# Designing a minibinder for a Pseudomonas aeruginosa Hpt domain

The target was an Hpt domain-containing protein from Pseudomonas aeruginosa.

Target sequence: MEAITGGEPAALQRLLETLLASSRDDRTRLAELLELADLQGVAELAHRIKGAARVVGSSLLVESCSCLEKACQNPSESSERIANLASSLEGRLSAFEISISTELAKL

Starting binder sequence: SAREIIMAIASAAIYMAEKGDDPDSVEIKELMLEVLKENKSKFNEGEQAKISKGIDILKEILANQ

Folding the sequences together gives this model.
């Protein structure tokens, strides 16, 4: 199954594949942390996703991560607001994955 | 586009130097560095300067990991 003679993929391809896999894991982890009501964990995850989003210039994902991170760190924030921001982040992660997959197909 | 992504990588590296290290992955940072190194020659003189700055920053960040 693995290519034996094709050489190593270009670094851009490997970076995008890593970001795509990481994004899929992040979606799973976000759902787990929300179910546990682990807001510290959600904030930490949002911060990490934000860093990955900057790598490829995904402004909408960066903003969504920032909003969720800040909300989780604000003791006055309602659980309804946090759930809404998390749902929005999920949608942004899905769009991010589609965008990365599209770029990978062009390589 | 791949060109836009490569320039975004350079911008992200410069941002890390200004605001701290956002990605929590040595692997991602190593790949960012390799992307910039592999592709720098494909860009114009001004863009190459920005890419070179990104390369220098990533080398420094990775040396301190």
């Amino acid at each position: 199954m693995e290519a034996i003679t094709g050489g190593e993929p270009a670094a851009l391809q490997r970076l995008l594949e890593t970001l795509l896999a990481s994004s899929r894991d992040d979606r799973t982890r976000l759902a787990e942390l929300l179910e546990l009501a682990d807001l510290q964990g959600v904030a930490e995850l949002a911060h990490r996703i934000k860093g990955a989003a900057r790598v490829v210039g995904s402004s909408l994902l960066v903003e969504s991560c920032s909003c969720l991170e800040k909300a989780c760190q604000n003791p006055s924030e309602s659980s309804e607001r946090i759930a809404n921001l998390a749902s929005s982040l999920e949608g942004r992660l899905s769009a991010f994955e589609i965008s990365i997959s599209t770029e990978l197909a062009k390589l | 586009s791949a060109r836009e992504i490569i320039m975004a990588i350079a911008s992200a590296a410069i941002y890390m130097a200004e605001k701290g290290d956002d990605p929590d992955s040595v692997e991602i940072k190593e790949l960012m560095l390799e992307v910039l190194k592999e592709n720098k020659s494909k860009f114009n003189e001004g863009e190459q300067a920005k890419i070179s700055k990104g390369i220098d920053i990533l080398k420094e960040i990775l040396a301190n990991q």

All structures and outcomes described here were computed, and none has been tested by experiment.

## The first helix at target Arg54

The first trial paired Y15Q with D22Q and left predicted affinity about level, so the starting design remained the current lead. Binder Tyr15, in the first helix, had rested against target Arg54 and hydrogen-bonded to it, whereas glutamine kept no lasting contact. Loop residue 22 engaged the target in neither form. The tyrosine therefore seemed dispensable, at least in this pairing.

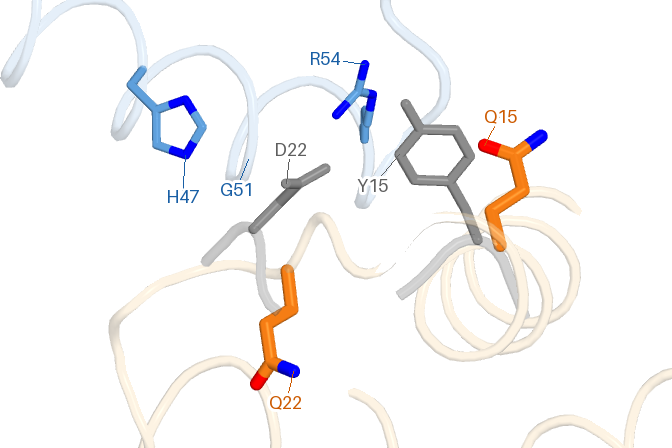
Y15Q and D22Q with target His47, Gly51 and Arg54; old side chains are gray, new ones orange and target residues blue. Here and below, any dashes link polar atoms that lie close in one sampled model; the text goes by what most predictions agree on, which may be fewer bonds.

Benchmarked against the current lead, Y15E ranked lower for predicted binding and was dropped. Glutamate replaced the ring's contacts with a salt bridge to target Arg54. Since glutamine had been tolerated, the charge was a likelier cause than the missing ring: an exposed ion pair may not repay the cost of shedding water.

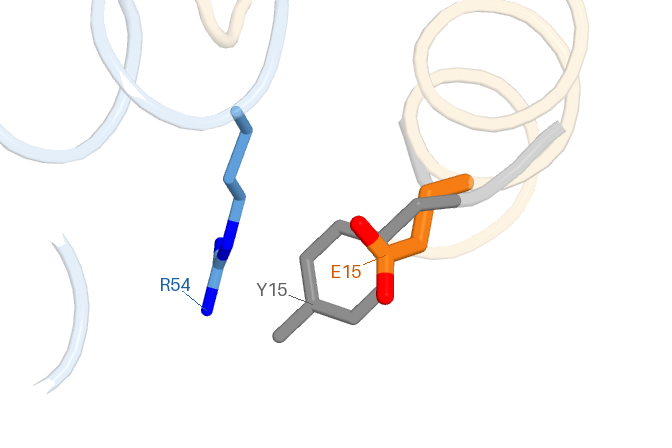
Y15E with target Arg54.

## The second helix and the connecting loop

Following L31V and V35I, the binder was predicted to bind far more weakly, and both were discarded. In the second helix, residue 31 kept target Leu15 but exchanged Arg14 for Ala11, while residue 35 still lay against target Ala11, Leu12 and Leu15. Binder Ile5 lost target Val56, although binder Lys42 gained a salt bridge to target Glu8. Reshaping these neighboring side chains may have shifted how the binder sat, but neither could be blamed alone.

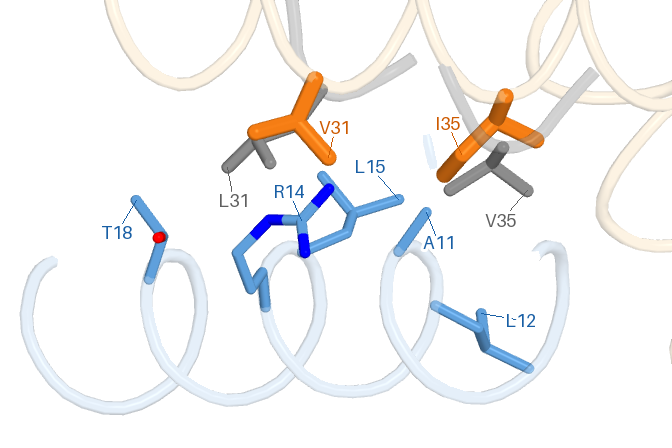
L31V and V35I with target Ala11, Leu12, Arg14, Leu15 and Thr18.

D22S with E38M gave roughly equal predicted affinity and was not kept. Binder residue 22 again stayed clear of the target. Further along the second helix, Glu38 had touched target Ala11 and hydrogen-bonded to its backbone. Methionine, unable to make that bond well, lay against target Gly7 and Glu8 instead, and binder Lys42 paired with that glutamate. The new contacts may have offset the old.

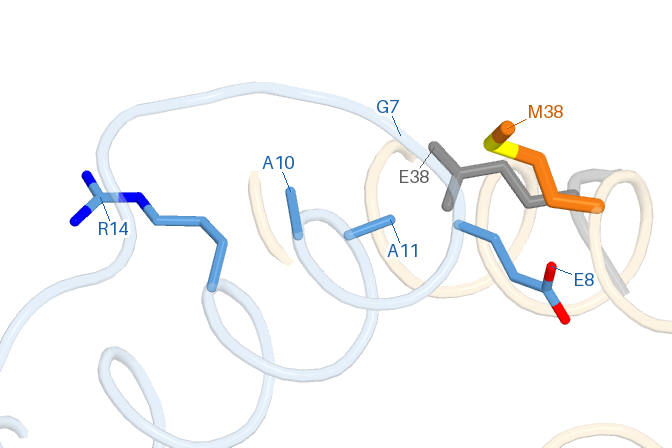
E38M with target Gly7, Glu8, Ala10, Ala11 and Arg14.

E38Q ranked about equally with the current lead for predicted binding, and the lead stood. The amide preserved the hydrogen bond to the backbone of target Ala11, though not the packing, which suggested that a negative charge was unnecessary here.

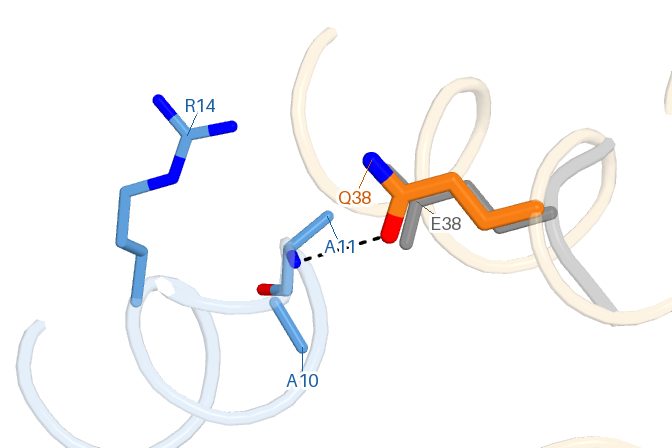
E38Q with target Ala10, Ala11 and Arg14.

With P23Y and M32F, modelled binding became much weaker, and the pair was dropped. Binder Pro23, in the loop, had only grazed target Gly51 and Val55; tyrosine settled on Gly51. In the second helix, Phe32 added target Leu15 to the Val55 contact that methionine had made. However, binder Ile5 lost target Val56, and binder Ile9 lost both target Leu15 and its backbone hydrogen bond to Val55. The added aromatic bulk may have displaced the first helix.

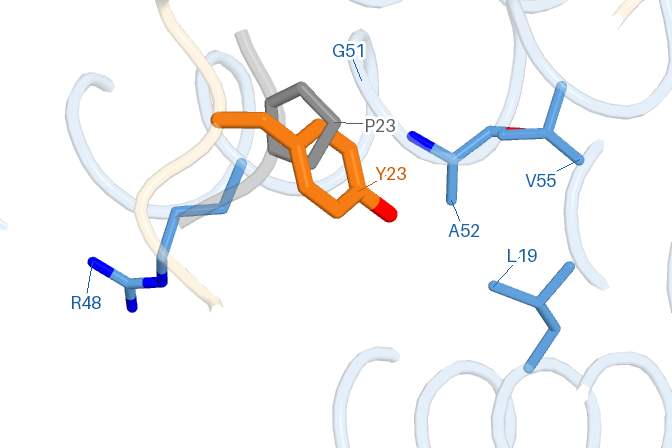
P23Y with target Leu19, Arg48, Gly51, Ala52 and Val55.

## Around target Val55 and Val56

I9T brought a gain in predicted affinity and became the current lead. Binder Ile9, in the first helix, had packed against target Leu15 and Val55. Threonine gave up that packing, retained the backbone-to-backbone hydrogen bond with Val55, and added a side-chain hydrogen bond to the same residue's backbone. Binder Leu31 also reached target Thr18. The smaller branched side chain probably suited this site because its hydroxyl could satisfy a polar group amid hydrophobic surroundings.

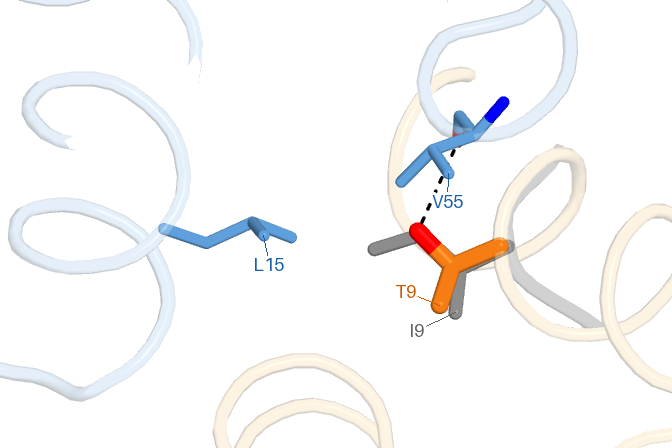
I9T with target Leu15 and Val55.

Set against this new lead, D24W with V35W ranked far lower for predicted binding and was discarded. Binder loop residue 24 left target Arg48 to pack on Gly51 and Val55, hydrogen-bonding to the Gly51 backbone. Trp35 kept only Leu12 of the target patch that valine had covered. Binder Glu34 gained target Ala11, but binder Ile5, Ala12 and Asp21 lost contacts with target Leu16, Val55 and Arg54, respectively. A tryptophan at 35 could have wedged the surfaces apart, though its effect was not isolated.

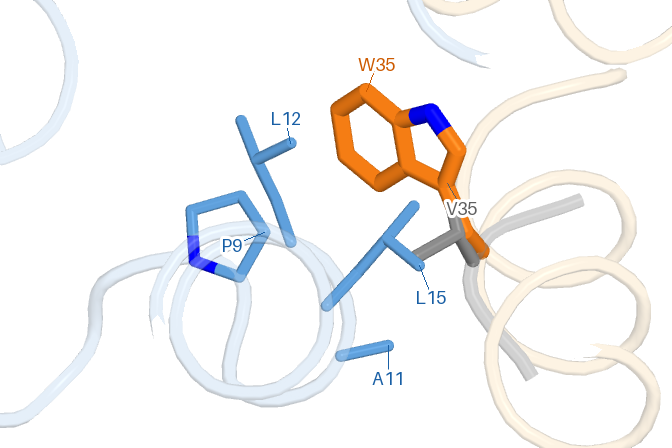
V35W with target Pro9, Ala11, Leu12 and Leu15.

After S1G and T9W, the binder was expected to bind far more weakly, and neither was retained. Binder Ser1 had hydrogen-bonded through its backbone to target Glu103, and Thr9 had held the backbone of target Val55. The variant could not be placed reliably on the target, so no new contacts could be read. Crowding by tryptophan was a plausible, unproven explanation.

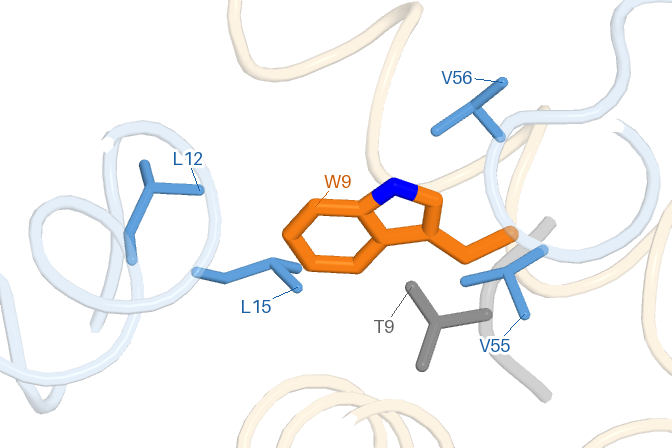
T9W with target Leu12, Leu15, Val55 and Val56.

D21E with E34D left predicted affinity essentially unchanged, and the lead stood. In the binder's loop, the longer Glu21 kept aspartate's salt bridge to target Arg54, added one to Lys50 and moved its packing there. In the second helix, the shorter Asp34 lost glutamate's salt bridge to target Arg14. These changes may have cancelled, or both may have mattered little.

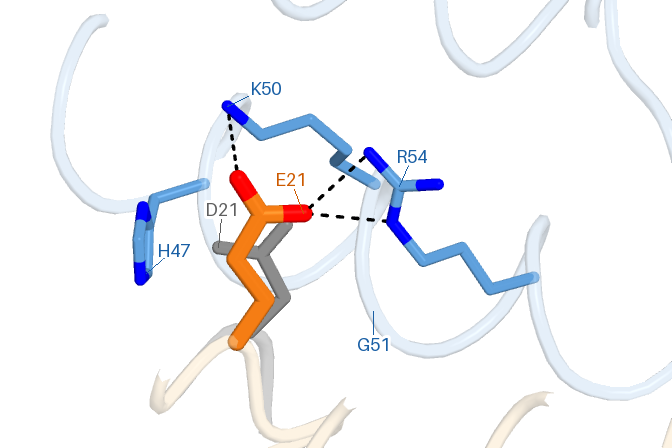
D21E with target His47, Lys50, Gly51 and Arg54.

A8G with D22E ranked far below the current lead for predicted binding and was dropped. The methyl group of binder Ala8 had rested on target Val56, whereas glycine merely brushed Arg54 and Val55. Binder Ile5 also lost Val56, and binder Glu38 lost its packing on target Ala11. Residue 22 remained marginal and had tolerated other substitutions, so suspicion fell on the glycine, which removes a packing group and tends to destabilize helices.

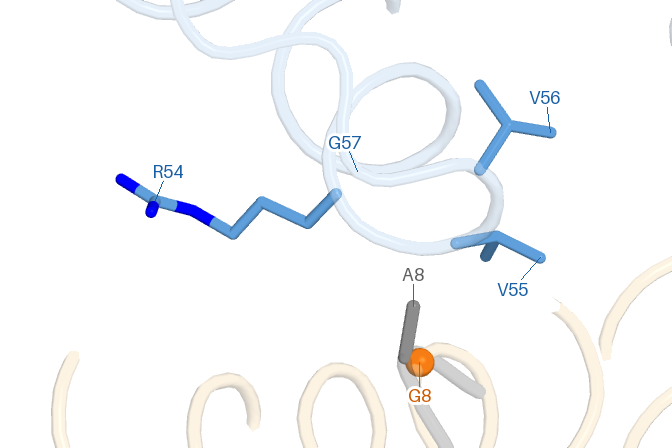
A8G with target Arg54, Val55, Val56 and Gly57.

Following D24L and I28T, the binder was predicted to bind more strongly, and this variant became the current lead. Leu24 exchanged aspartate's contact with target Arg48 for packing on Gly51 and Val55. Residue 28, in the second helix, withdrew from target Leu19 and only skimmed the surface as threonine. Binder Pro23 gained target His47 and binder Met32 gained target Leu15, while binder Asp21 lost its salt bridge to target Arg54. Leucine plausibly suited the flat surface left by a glycine, but tryptophan had reached the same patch in an unfavorable pairing, and the credit here belonged to both mutations together.

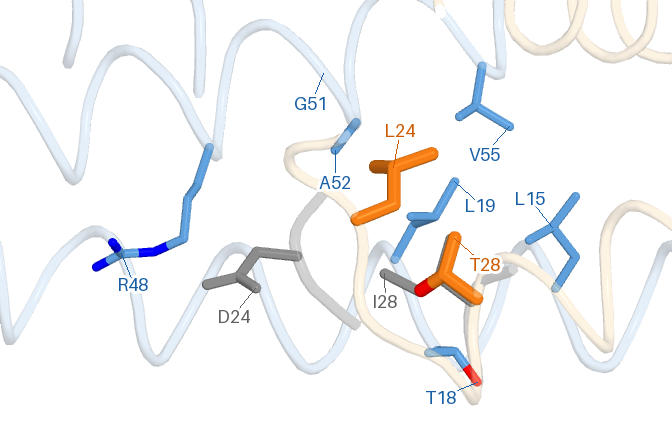
D24L and I28T with target Leu15, Thr18, Leu19, Arg48, Gly51, Ala52 and Val55.

## The rim of the interface

E38L produced no clear change in predicted affinity and was not kept. Like methionine, leucine traded target Ala11 for Gly7 and Glu8, and binder Lys42 again paired with Glu8. Binder Glu34 picked up Ala11, while binder Pro23 and Leu31 lost target His47 and Thr18. This edge appeared to accept either polar or nonpolar contacts.

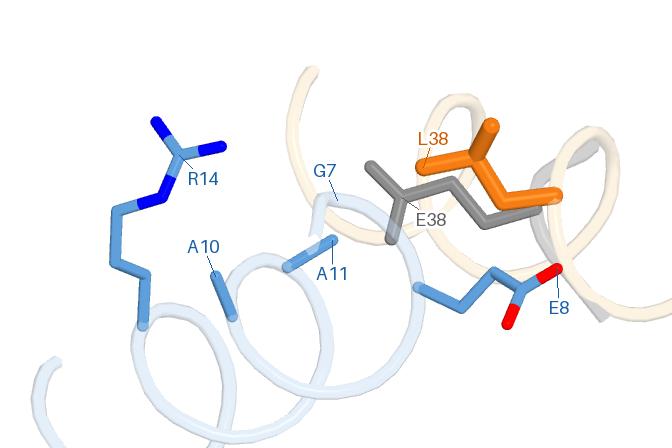
E38L with target Gly7, Glu8, Ala10, Ala11 and Arg14.

Compared with the current lead, R3K ranked about equally for predicted binding and was set aside. Neither basic side chain, early in the binder's first helix, made a persistent contact with the target.

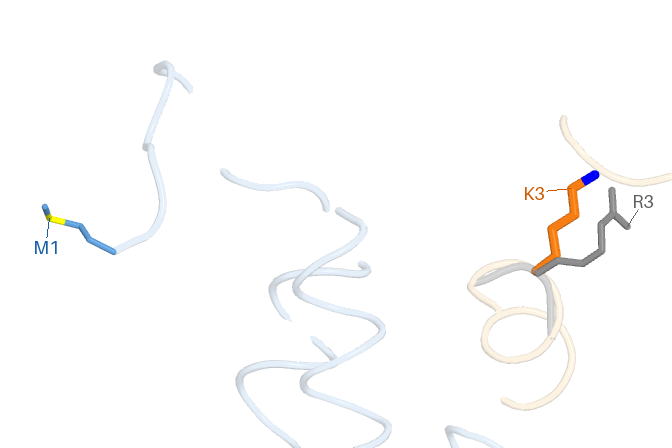
R3K with target Met1.

With E27D, the binder was expected to bind about as strongly as before, so the lead was unchanged. Binder Glu27, in the second helix, had only grazed target Thr18, and the shorter aspartate fell out of reach. Binder Leu31 also lost Thr18, apparently at little cost.

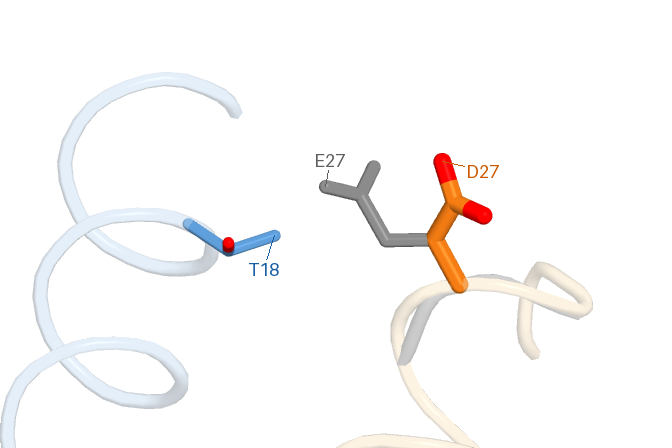
E27D with target Thr18.

S1Q with E34A gave near parity in predicted affinity and was not adopted. Binder Gln1 kept the hydrogen bond to target Glu103, as expected of a bond made by the backbone. Residue 34 scarcely met the target as either glutamate or alanine. Binder Pro23 lost target His47 and binder Met32 lost target Leu15, without evident penalty.

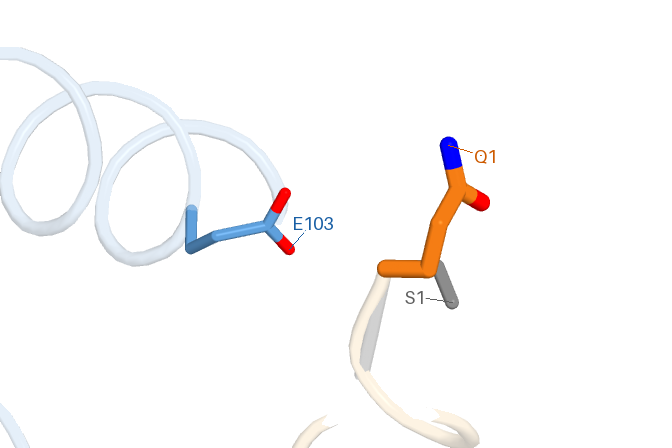
S1Q with target Glu103.

A2V ranked level with the current lead for predicted binding and was not carried forward. At the start of the binder's first helix, valine turned alanine's glancing touch on target Leu12 into packing. Binder Ile5, Pro23 and Leu31 meanwhile lost target Leu16, His47 and Thr18, respectively, perhaps offsetting that gain.

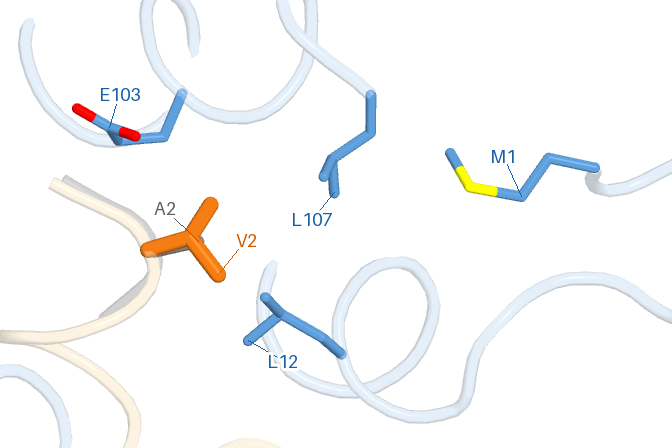
A2V with target Met1, Leu12, Glu103 and Leu107.

## The whole interface

The best design carried I9T, D24L and I28T. It ranked far above the starting design for predicted binding, and its interface was modelled with confidence.

Final binder sequence: SAREIIMATASAAIYMAEKGDDPLSVETKELMLEVLKENKSKFNEGEQAKISKGIDILKEILANQ

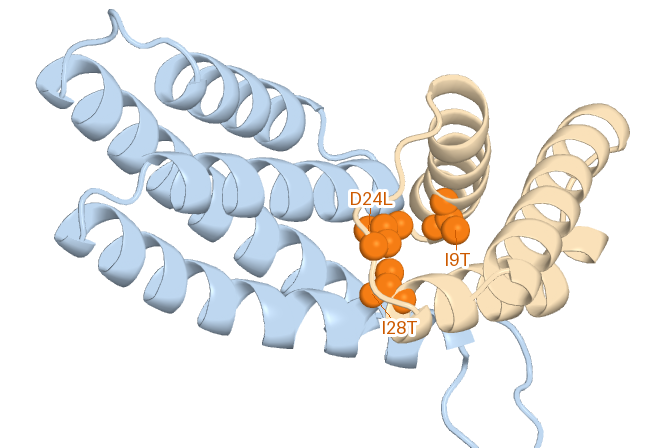
The final complex, with the target pale blue, the binder pale orange and side chains that differ from the start as orange spheres.

The predictions favored compact, mostly aliphatic side chains over the target's hydrophobic surface. In the binder's first helix, Ile5 and Ala8 covered target Val56, Ala12 lay against target Arg54 and Val55, and Thr9 supplied a small hydrogen-bonding group for the Val55 backbone. In the second helix, Leu31, Met32 and Val35 gathered around target Leu15, with Val35 also covering target Ala11 and Leu12. In the loop, leucine at 24 over target Gly51 and Val55 was favored in combination with threonine at 28.

Binder positions 1, 2, 3, 21, 22, 27, 34 and 38 tolerated substitution, and added salt bridges came with no predicted gain. The predictions argued against glutamate at 15 and, on the evidence of paired mutations, against glycine at 8, valine at 31 with isoleucine at 35, and large aromatic residues at 9, 23, 32 or 35. Above all, they favored keeping the first helix seated on target Val55 and Val56, since every large predicted loss with an interpretable structure had disturbed contacts there.